Antibody substitutions against a rhodanese-like protein

An arginine sat in a loop of our target, a rhodanese-like protein from Rubinisphaera, offering a positive charge and a long side chain for a binder to lean on. The binder was an antibody Fv, numbered here sequentially along each chain.

Target: MQTINRQQARELIDNEPDLAVVEVLNQEEYADFHLPRAEHVPYGDQFDQQIEQKFSDKTRPMLVYCKNTECPASDKAASRLDELGYRSVFDYEAGKVDWKEAGLPVER

Starting design: VH: QVQLQQSGPELVKPGASVKMSCKASGYTSTYYDIGWVKQRTGQGLEWIGEINMNTGKIYYNEKFKDKATLTADKSSNTAYMQLSSLTSEDSAVYFCARGDLLKRGAMDYWGQGTTVTVSS VL: DIELTQSPASLSASVGETVTITCRASGNIGDLLAWYQQKQGKSPQLLVYKASTLADGVPSRFSGSGSGTQYSLKINSLQPEDFGSYYCQHLGGAYGITFGGGTKLEIK

Here is the predicted structure of the unmutated complex.
């Protein structure tokens, strides 16, 4: 997996229609706001099963994020995706608070 | 101006090893890896393996797992392939190519190839 | 492992003709197929990825189609610079990466 910044995350989300965007926080956080195109797969006991069911093509590029730099879930999720054989994993480490504070569009 | 510059031709004896290089320039490595492809004279293309220069992750074709060793030096943007225990079947042109991770690994830029000739 | 069978192995055509080259996969690979052109003595060049997406800078007379196990590369209005060899490639994931055996296109 590779750590990316806000500019790289913005470019991937805007320009790459095949990109899977995954928020790994709980349902309440996802419902509050999320990045454009984001799908919800919470990190936890069910993560492996849910991610493989939802994203069976392991060549598909994947961007994972959580709340902010203090949230460990996206790094753990990205590392787990590498272990499961996903080849193109990007961790947006600064998370959705960084995105929103930069004035970028969000979805609800 | 994406460029993949490969090292020059190699004439080697059976049983020896050879190490070739592929220097990448003109792009940021975040979204890409380097794949290696074999082509014997008058024959098709064989995928050997790939290395992500940013993460160090390596994938091998099982056929080449004991023949080829992929390494990289991120500071010089150079990928390497070493071939061991050379035989006449290893005489070929070896290409490196940039795999685009956003395009499912499709190889959009290719080096010029390194010719390896194994002769007694 | 996925095997790719290209046909025909060789083909002769005149400038201005339309030709079609086929690639059959031994199992379902979805859209994970690329096409390459290799002119005599040169490196391969990407033509098509994801079965039908034309690579940057490739003339619109080239088109890819197919899904599942059957794929085609079509060249409309053949030009002198189009002769050479053509290869399909499975773009990998769980099934590994492989090339087809190639199709040599000769100008009459």
């Amino acid at each position: 997996m590779q750590t990316i910044n806000r500019q790289q995350a913005r470019e991937l989300i805007d320009n790459e229609p095949d990109l899977a965007v995954v928020e790994v926080l709980n349902q309440e956080e996802y419902a509050d706001f999320h990045l454009p195109r984001a799908e919800h797969v919470p990190y936890g006991d069910q993560f492996d099963q849910q991610i493989e069911q939802k994203f069976s093509d392991k060549t598909r590029p994947m961007l994972v994020y959580c709340k902010n730099t203090e949230c460990p879930a996206s790094d753990k999720a990205a590392s787990r995706l590498d272990e499961l054989g996903y080849r193109s994993v990007f961790d947006y480490e600064a998370g959705k608070v960084d995105w929103k504070e930069a004035g970028l569009p969000v979805e609800r | 101006q994406v460029q993949l510059q490969q090292s020059g031709p190699e004439l080697v004896k059976p049983g020896a090893s050879v190490k070739m290089s592929c220097k990448a320039s003109g792009y940021t490595s975040t979204y890409y890896d380097i794949g290696w492809v074999k082509q014997r004279t008058g024959q098709g293309l064989e995928w050997i393996g790939e290395i992500n220069m940013n993460t160090g992750k390596i994938y091998y074709n099982e056929k080449f797992k004991d023949k080829a060793t992929l390494t990289a030096d991120k500071s010089s943007n150079t990928a390497y392939m070493q071939l061991s225990s050379l035989t006449s079947e290893d005489s070929a042109v070896y290409f490196c190519a940039r795999g685009d991770l956003l395009k499912r690994g499709a190889m959009d830029y290719w080096g010029q190839g390194t010719t390896v000739t194994v002769s007694s | 492992d996925i095997e790719l069978t290209q046909s025909p192995a060789s083909l002769s055509a005149s400038v201005g003709e339309t030709v079609t080259i086929t690639c059959r996969a031994s199992g379902n690979i979805g859209d994970l197929l690329a096409w390459y052109q290799q002119k005599q003595g040169k490196s391969p060049q990407l033509l098509v990825y994801k079965a039908s997406t034309l690579a940057d800078g490739v003339p619109s007379r080239f088109s890819g189609s197919g899904s599942g196990t059957q794929y085609s590369l079509k060249i409309n209005s053949l030009q002198p610079e189009d002769f050479g060899s053509y290869y399909c490639q499975h773009l990998g994931g769980a099934y590994g990466i492989t090339f087809g055996g190639g199709t040599k296109l000769e100008i009459k």

That arginine, target R87, began in a salt bridge with heavy-chain E50, while heavy-chain Y31 and L102 covered the target's hydrophobic L12 and F90. Every structure and outcome you will meet was computed, and nothing was measured at the bench. Each mutant was built on the best design so far, the working design, and compared with it.

1. We began with heavy-chain N54→G and light-chain I97→F. The asparagine had hydrogen-bonded to target Q2; the isoleucine had grazed R87. The binder ended up with far worse predicted binding. It could not be placed reliably, so the lost hydrogen bond and the added bulk both remained suspects.

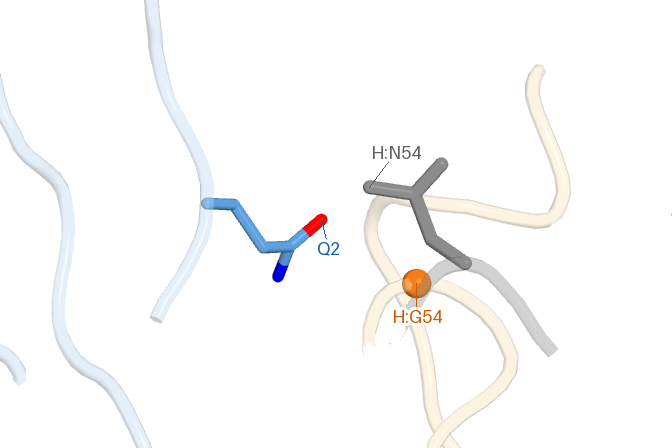
Heavy-chain N54→G overlaid on the earlier pose near target Q2, with the old side chain gray, the new orange and target residues blue. Each close-up shows one of several predicted models, with close polar atoms joined by dashes; some don't hold up in repeat predictions, and the text doesn't count them.

2. Next came heavy-chain N52→D and L101→Y. N52 had brushed target Q2, and the L101 backbone had hydrogen-bonded to target S88. By the model's reckoning, this was a much weaker binder. No dependable pose emerged to show whether charge or size mattered.

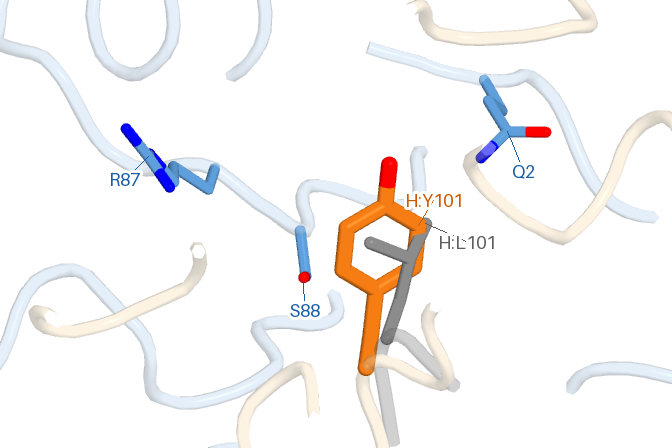
Heavy-chain L101→Y overlaid on the earlier pose, with target Q2, R87 and S88.

3. Heavy-chain L102→T came with light-chain G92→Q. The leucine had nestled among target L12, E16, P61 and F90; the glycine had skimmed T59. The computed verdict was strongly detrimental. The pose was uncertain, but a short, polar threonine would plausibly cover that largely greasy patch poorly.

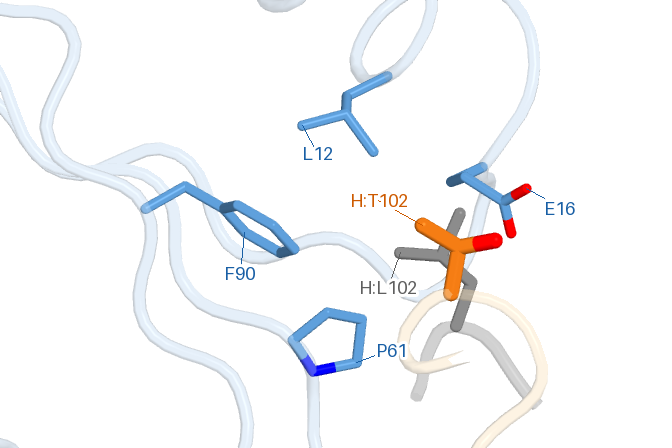
Heavy-chain L102→T, with target L12, E16, P61 and F90.

4. Heavy-chain N54→D altered a hydrogen-bonding partner of target Q2, and heavy-chain G99→A a residue without steady contact. The pair was predicted to be an improvement. Aspartate kept the bond, alanine just reached target R87, and the light-chain G92 and A94 backbones gained hydrogen bonds to target R87 and G85. That closer fit may explain the gain, and both substitutions entered the working design.

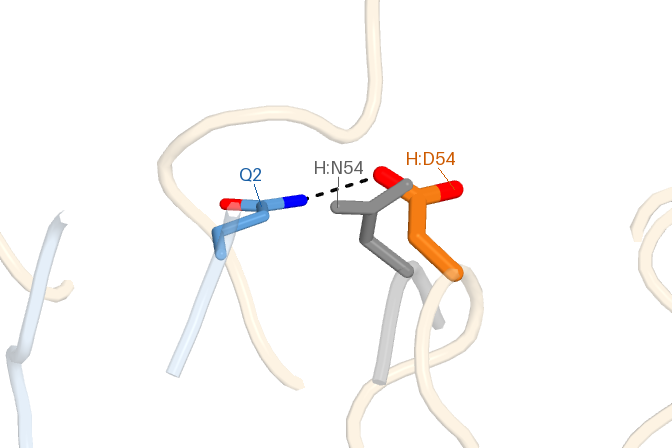
Heavy-chain N54→D, with target Q2.

5. Then came heavy-chain T30→R and Y31→Q. T30 had held target Q2 through its backbone, and Y31 had covered L12 and F90. Predicted affinity stood far below the working design's. Arginine only grazed target M1, glutamine kept F90 but lost L12, and hydrogen bonds to Q2, Y86 and S88 vanished. Reduced hydrophobic cover probably contributed.

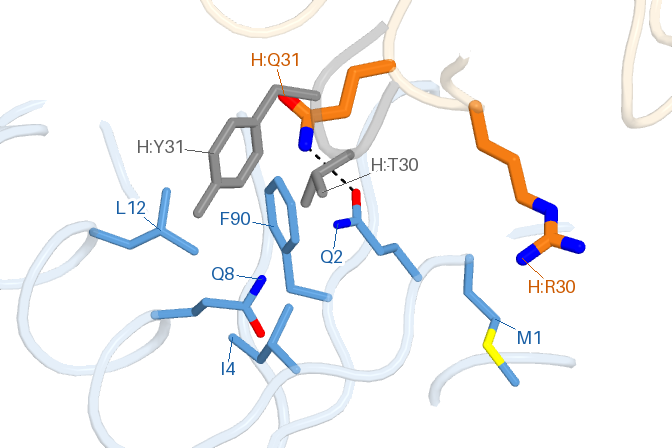
Heavy-chain T30→R and Y31→Q, with target M1, Q2, L12 and F90.

6. Heavy-chain D54→N restored the original residue facing target Q2, while heavy-chain R104→N replaced salt bridges to target D18 and D57. In the model, this mutant seemed to bind more strongly. The pose shifted: N104 hydrogen-bonded to the target's T59 backbone and S88 and lay against R87, which gained a salt bridge with heavy-chain D33. N54 now hardly reached Q2. A compact, neutral residue may have suited the space beside R87. Both substitutions were carried forward.

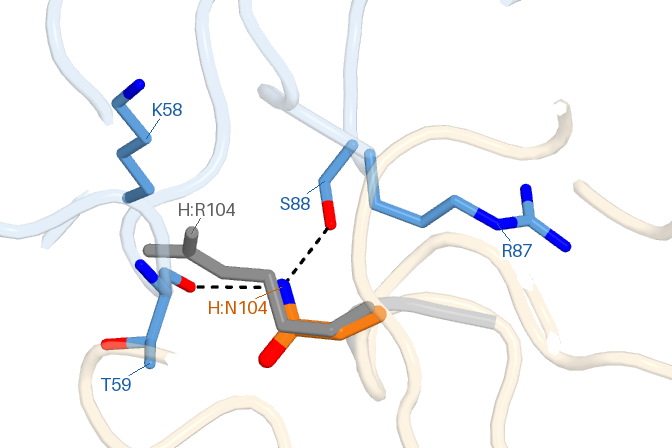
Heavy-chain R104→N, with the old binder overlaid on the new pose beside target T59, R87 and S88.

7. Now consider heavy-chain Y31→F and D33→N. The tyrosine had contacted target Q8, L12 and F90 and hydrogen-bonded to E11; the aspartate had paired with R87. The binder ended up binding better in the prediction. F31 rested against all four of the tyrosine's partners, while N33 only brushed R87. Perhaps the lost polar bonds had not repaid the cost of shedding water. This became the working design.

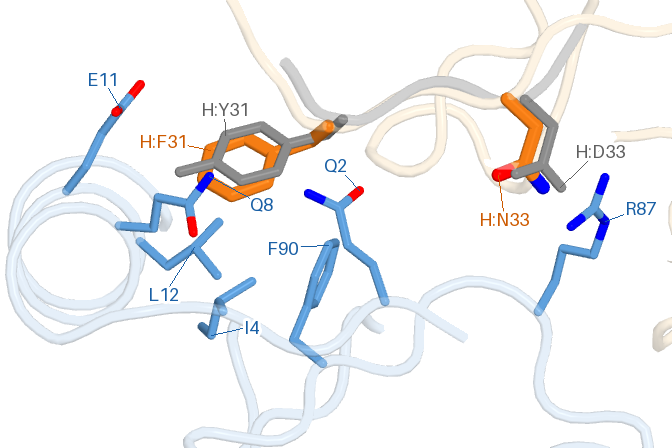
Heavy-chain Y31→F and D33→N, with target Q8, E11, L12, R87 and F90.

8. Light-chain G92→A and G93→S replaced two glycines, the first skimming target G85 and R87, the second bonded backbone to backbone with G85. By the model's reckoning, the mutant was about as good as the working design, which stayed. The G85 bond disappeared, but the light-chain L91 backbone gained one to target R87, possibly compensating.

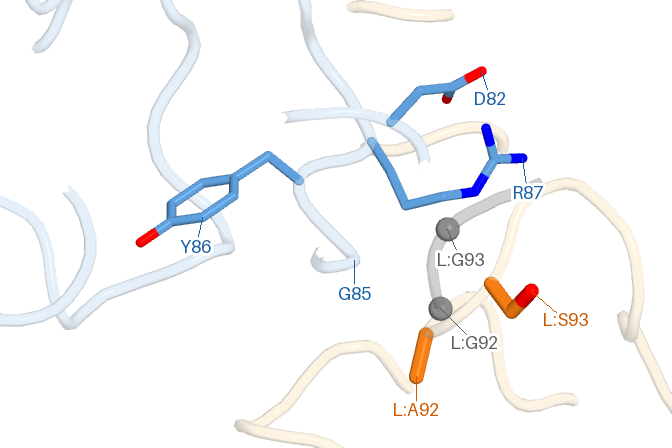
Light-chain G92→A and G93→S, with target G85 and R87.

9. Heavy-chain L101→K came with light-chain K50→P. The leucine had touched target Q2 and F90 and bonded to S88 through its backbone; the lysine had touched T59. The predicted verdict was heavily detrimental. All those contacts survived, leaving the result unexplained, though a charge beside F90 or a loop-constraining proline could have been costly.

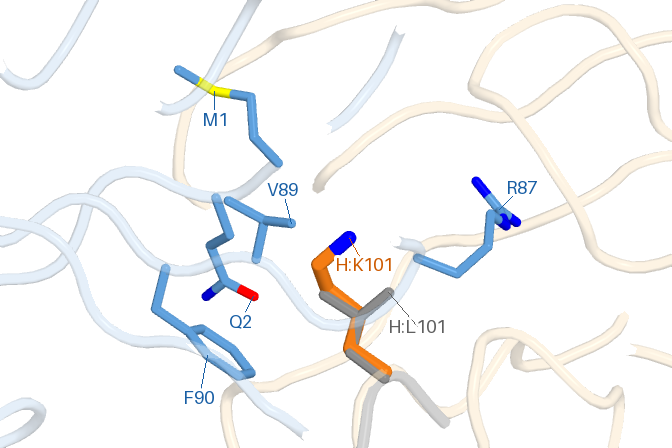
Heavy-chain L101→K, with target Q2, R87 and F90.

10. Heavy-chain L101→M changed that same neighbor of target F90, and light-chain L32→D replaced a leucine lying against target K58 and T59. The pair was predicted to be a major setback. Without a credible pose, neither substitution could be singled out.

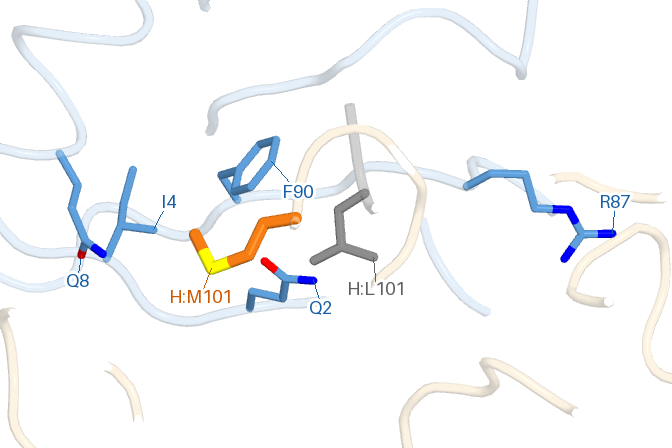
Heavy-chain L101→M, with target Q2, R87 and F90.

11. Heavy-chain T55→V, at a contact with target T3, was paired with light-chain G93→S, at the backbone bond to target G85. Computed affinity stood below the working design's. Valine kept its contact, while serine lost the bond. Because mutant 8 had tolerated that serine, albeit with another partner, suspicion fell on removing the threonine hydroxyl.

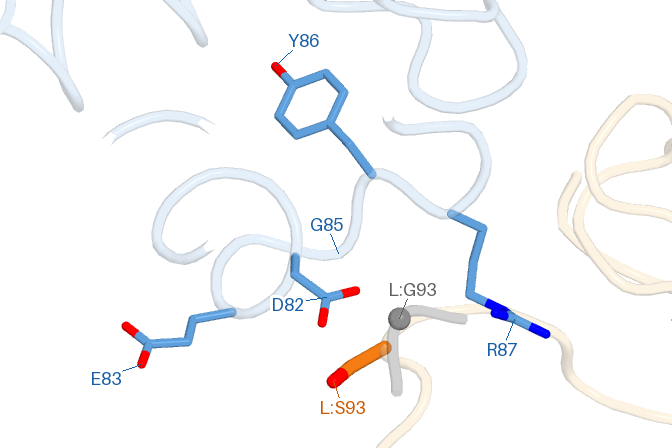
Light-chain G93→S, with target D82, E83, G85 and R87.

12. Heavy-chain N104→R replaced the hydrogen bonds to target T59 and S88, and heavy-chain G105→Y a glancing contact with R87. The mutant seemed, in the model, to bind far less strongly. Arginine regained target D18 and still bonded to T59, and tyrosine reached R87 and S88. But the pose shifted, and heavy-chain T30 and N52 lost their bonds to target Q2. The combined bulk probably displaced the binder.

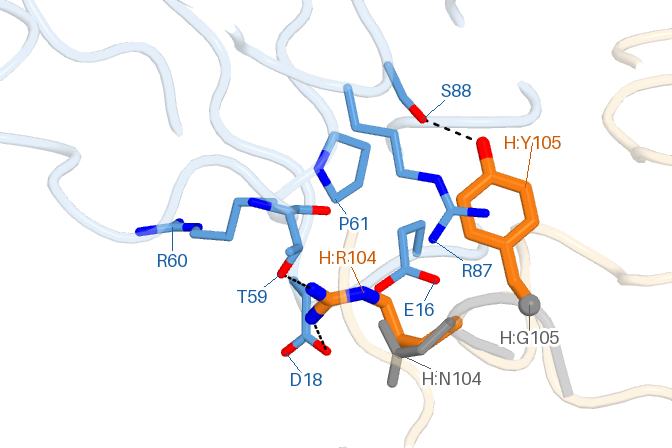
Heavy-chain N104→R and G105→Y, with the old binder overlaid on the new pose beside target D18, T59, R87 and S88.

13. Heavy-chain L101→K returned, at the contact with target Q2 and F90, alongside light-chain G92→R, where glycine had skimmed target G85 and R87. The binder ended up with much worse predicted binding. Lysine again kept the leucine's contacts. Arginine bonded to the target's L84 backbone but approached K58, and heavy-chain Y59 lost its bond to target D82. Extra positive charge likely suited this surface poorly.

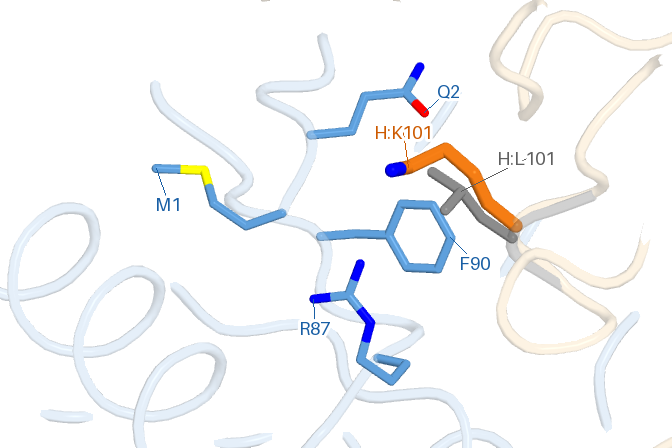
Heavy-chain L101→K, with target M1, Q2, R87 and F90.

14. Heavy-chain T55→V, beside target T3, was combined with heavy-chain L102→W, where leucine had met target L12, E16 and F90. By the model's reckoning, this was a far weaker binder. Tryptophan added target P61, but valine nearly left T3, and heavy-chain T30 lost its bonds to target Q2 and Q8. The drop exceeded that of mutant 11, suggesting the ring was too large.

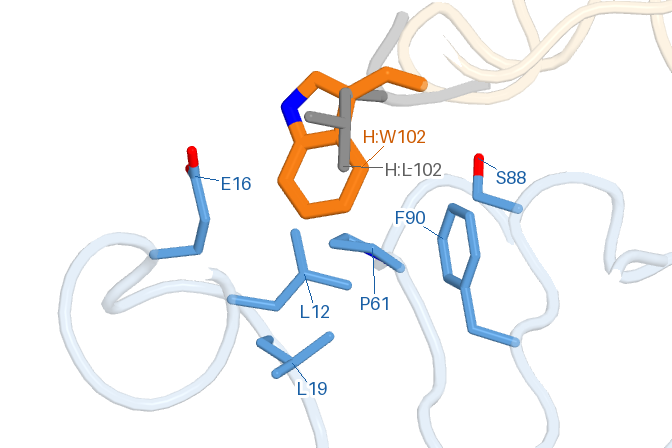
Heavy-chain L102→W, with target L12, E16, P61 and F90.

15. Heavy-chain F31→L replaced the ring against target Q8, E11, L12 and F90, and light-chain L32→I the contact with target K58 and T59. The computed verdict was severely detrimental. In a shifted pose, L31 missed target F90, isoleucine moved to R87, and heavy-chain E50 lost its salt bridge. Leucine may have been too short to span the patch.

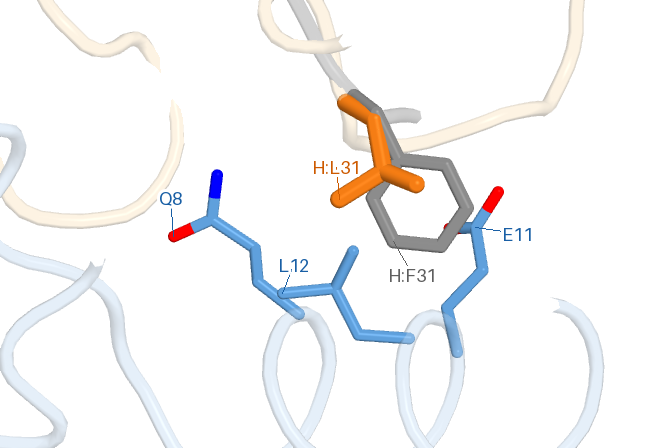
Heavy-chain F31→L, with the old binder overlaid on the new pose beside target Q8, E11 and L12.

16. Heavy-chain N54→M altered a slight contact with target Q2, and heavy-chain N104→W the residue tucked against T59, R87 and S88. The pair was predicted to be a large setback. No trustworthy pose resulted, though tryptophan could plausibly have crowded the asparagine's niche.

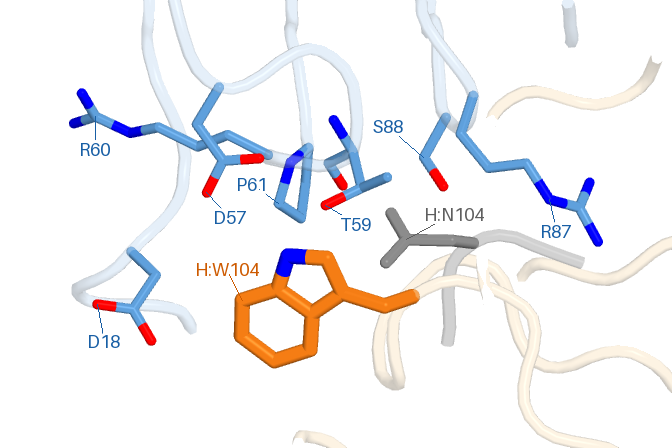
Heavy-chain N104→W, with target T59, R87 and S88.

17. Heavy-chain Y59→K replaced hydrogen bonds to target D82 and the M1 backbone, and heavy-chain N104→D those to T59 and S88. Predicted affinity stood far below the working design's, and the pose was unresolved. Both new charges looked complementary to nearby target residues, but aspartate's side chain cannot donate a hydrogen bond to a backbone carbonyl, and lysine lacks the ring that lay against D82.

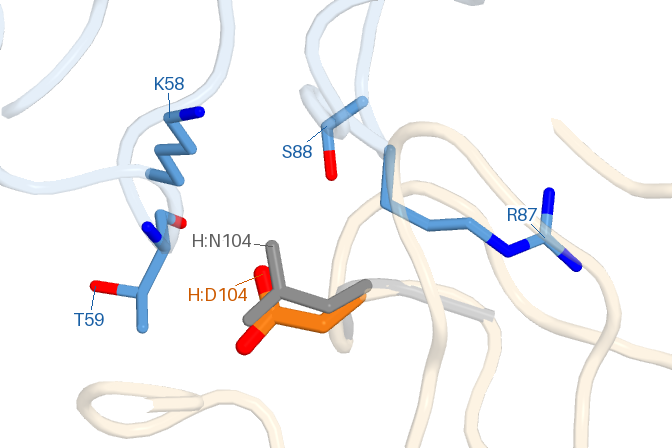
Heavy-chain N104→D overlaid on the earlier pose, with target T59, R87 and S88.

The best design was therefore mutant 7, carrying heavy-chain Y31→F, D33→N, G99→A and R104→N. It was predicted to bind far better than the starting design, with a confidently modelled interface.

Final design: VH: QVQLQQSGPELVKPGASVKMSCKASGYTSTFYNIGWVKQRTGQGLEWIGEINMNTGKIYYNEKFKDKATLTADKSSNTAYMQLSSLTSEDSAVYFCARADLLKNGAMDYWGQGTTVTVSS VL: DIELTQSPASLSASVGETVTITCRASGNIGDLLAWYQQKQGKSPQLLVYKASTLADGVPSRFSGSGSGTQYSLKINSLQPEDFGSYYCQHLGGAYGITFGGGTKLEIK

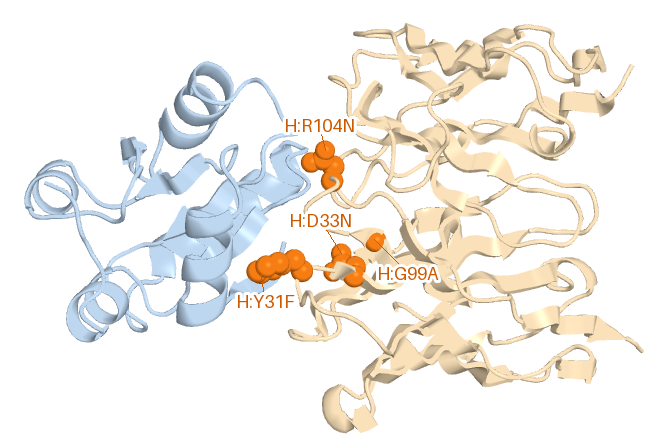
The final complex, with the target pale blue, the binder pale orange and side chains that differ from the start as orange spheres.

So what did this target want? Substitutions came in pairs, so individual preferences remained inferences. Over target L12 and F90, the predictions favored an aromatic ring at heavy-chain 31 and leucines at heavy-chain 101 and 102. Around target T59, R87 and S88, they favored a compact, neutral amide at heavy-chain 104, with heavy-chain E50 balancing R87 and light-chain L32 against target K58 and T59. Along the target's N-terminal stretch, they favored polar partners: heavy-chain T30 and N52 for Q2, T55 for T3, and Y59 bridging M1 and D82.

Small side chains were tolerated at light-chain 92 and 93. The predictions argued against polar or charged replacements over the hydrophobic patch, extra bulk in the heavy-chain loop from 101 to 105, and new positive charge near target K58. Above all, they favored a good overall fit, even at the price of a salt bridge.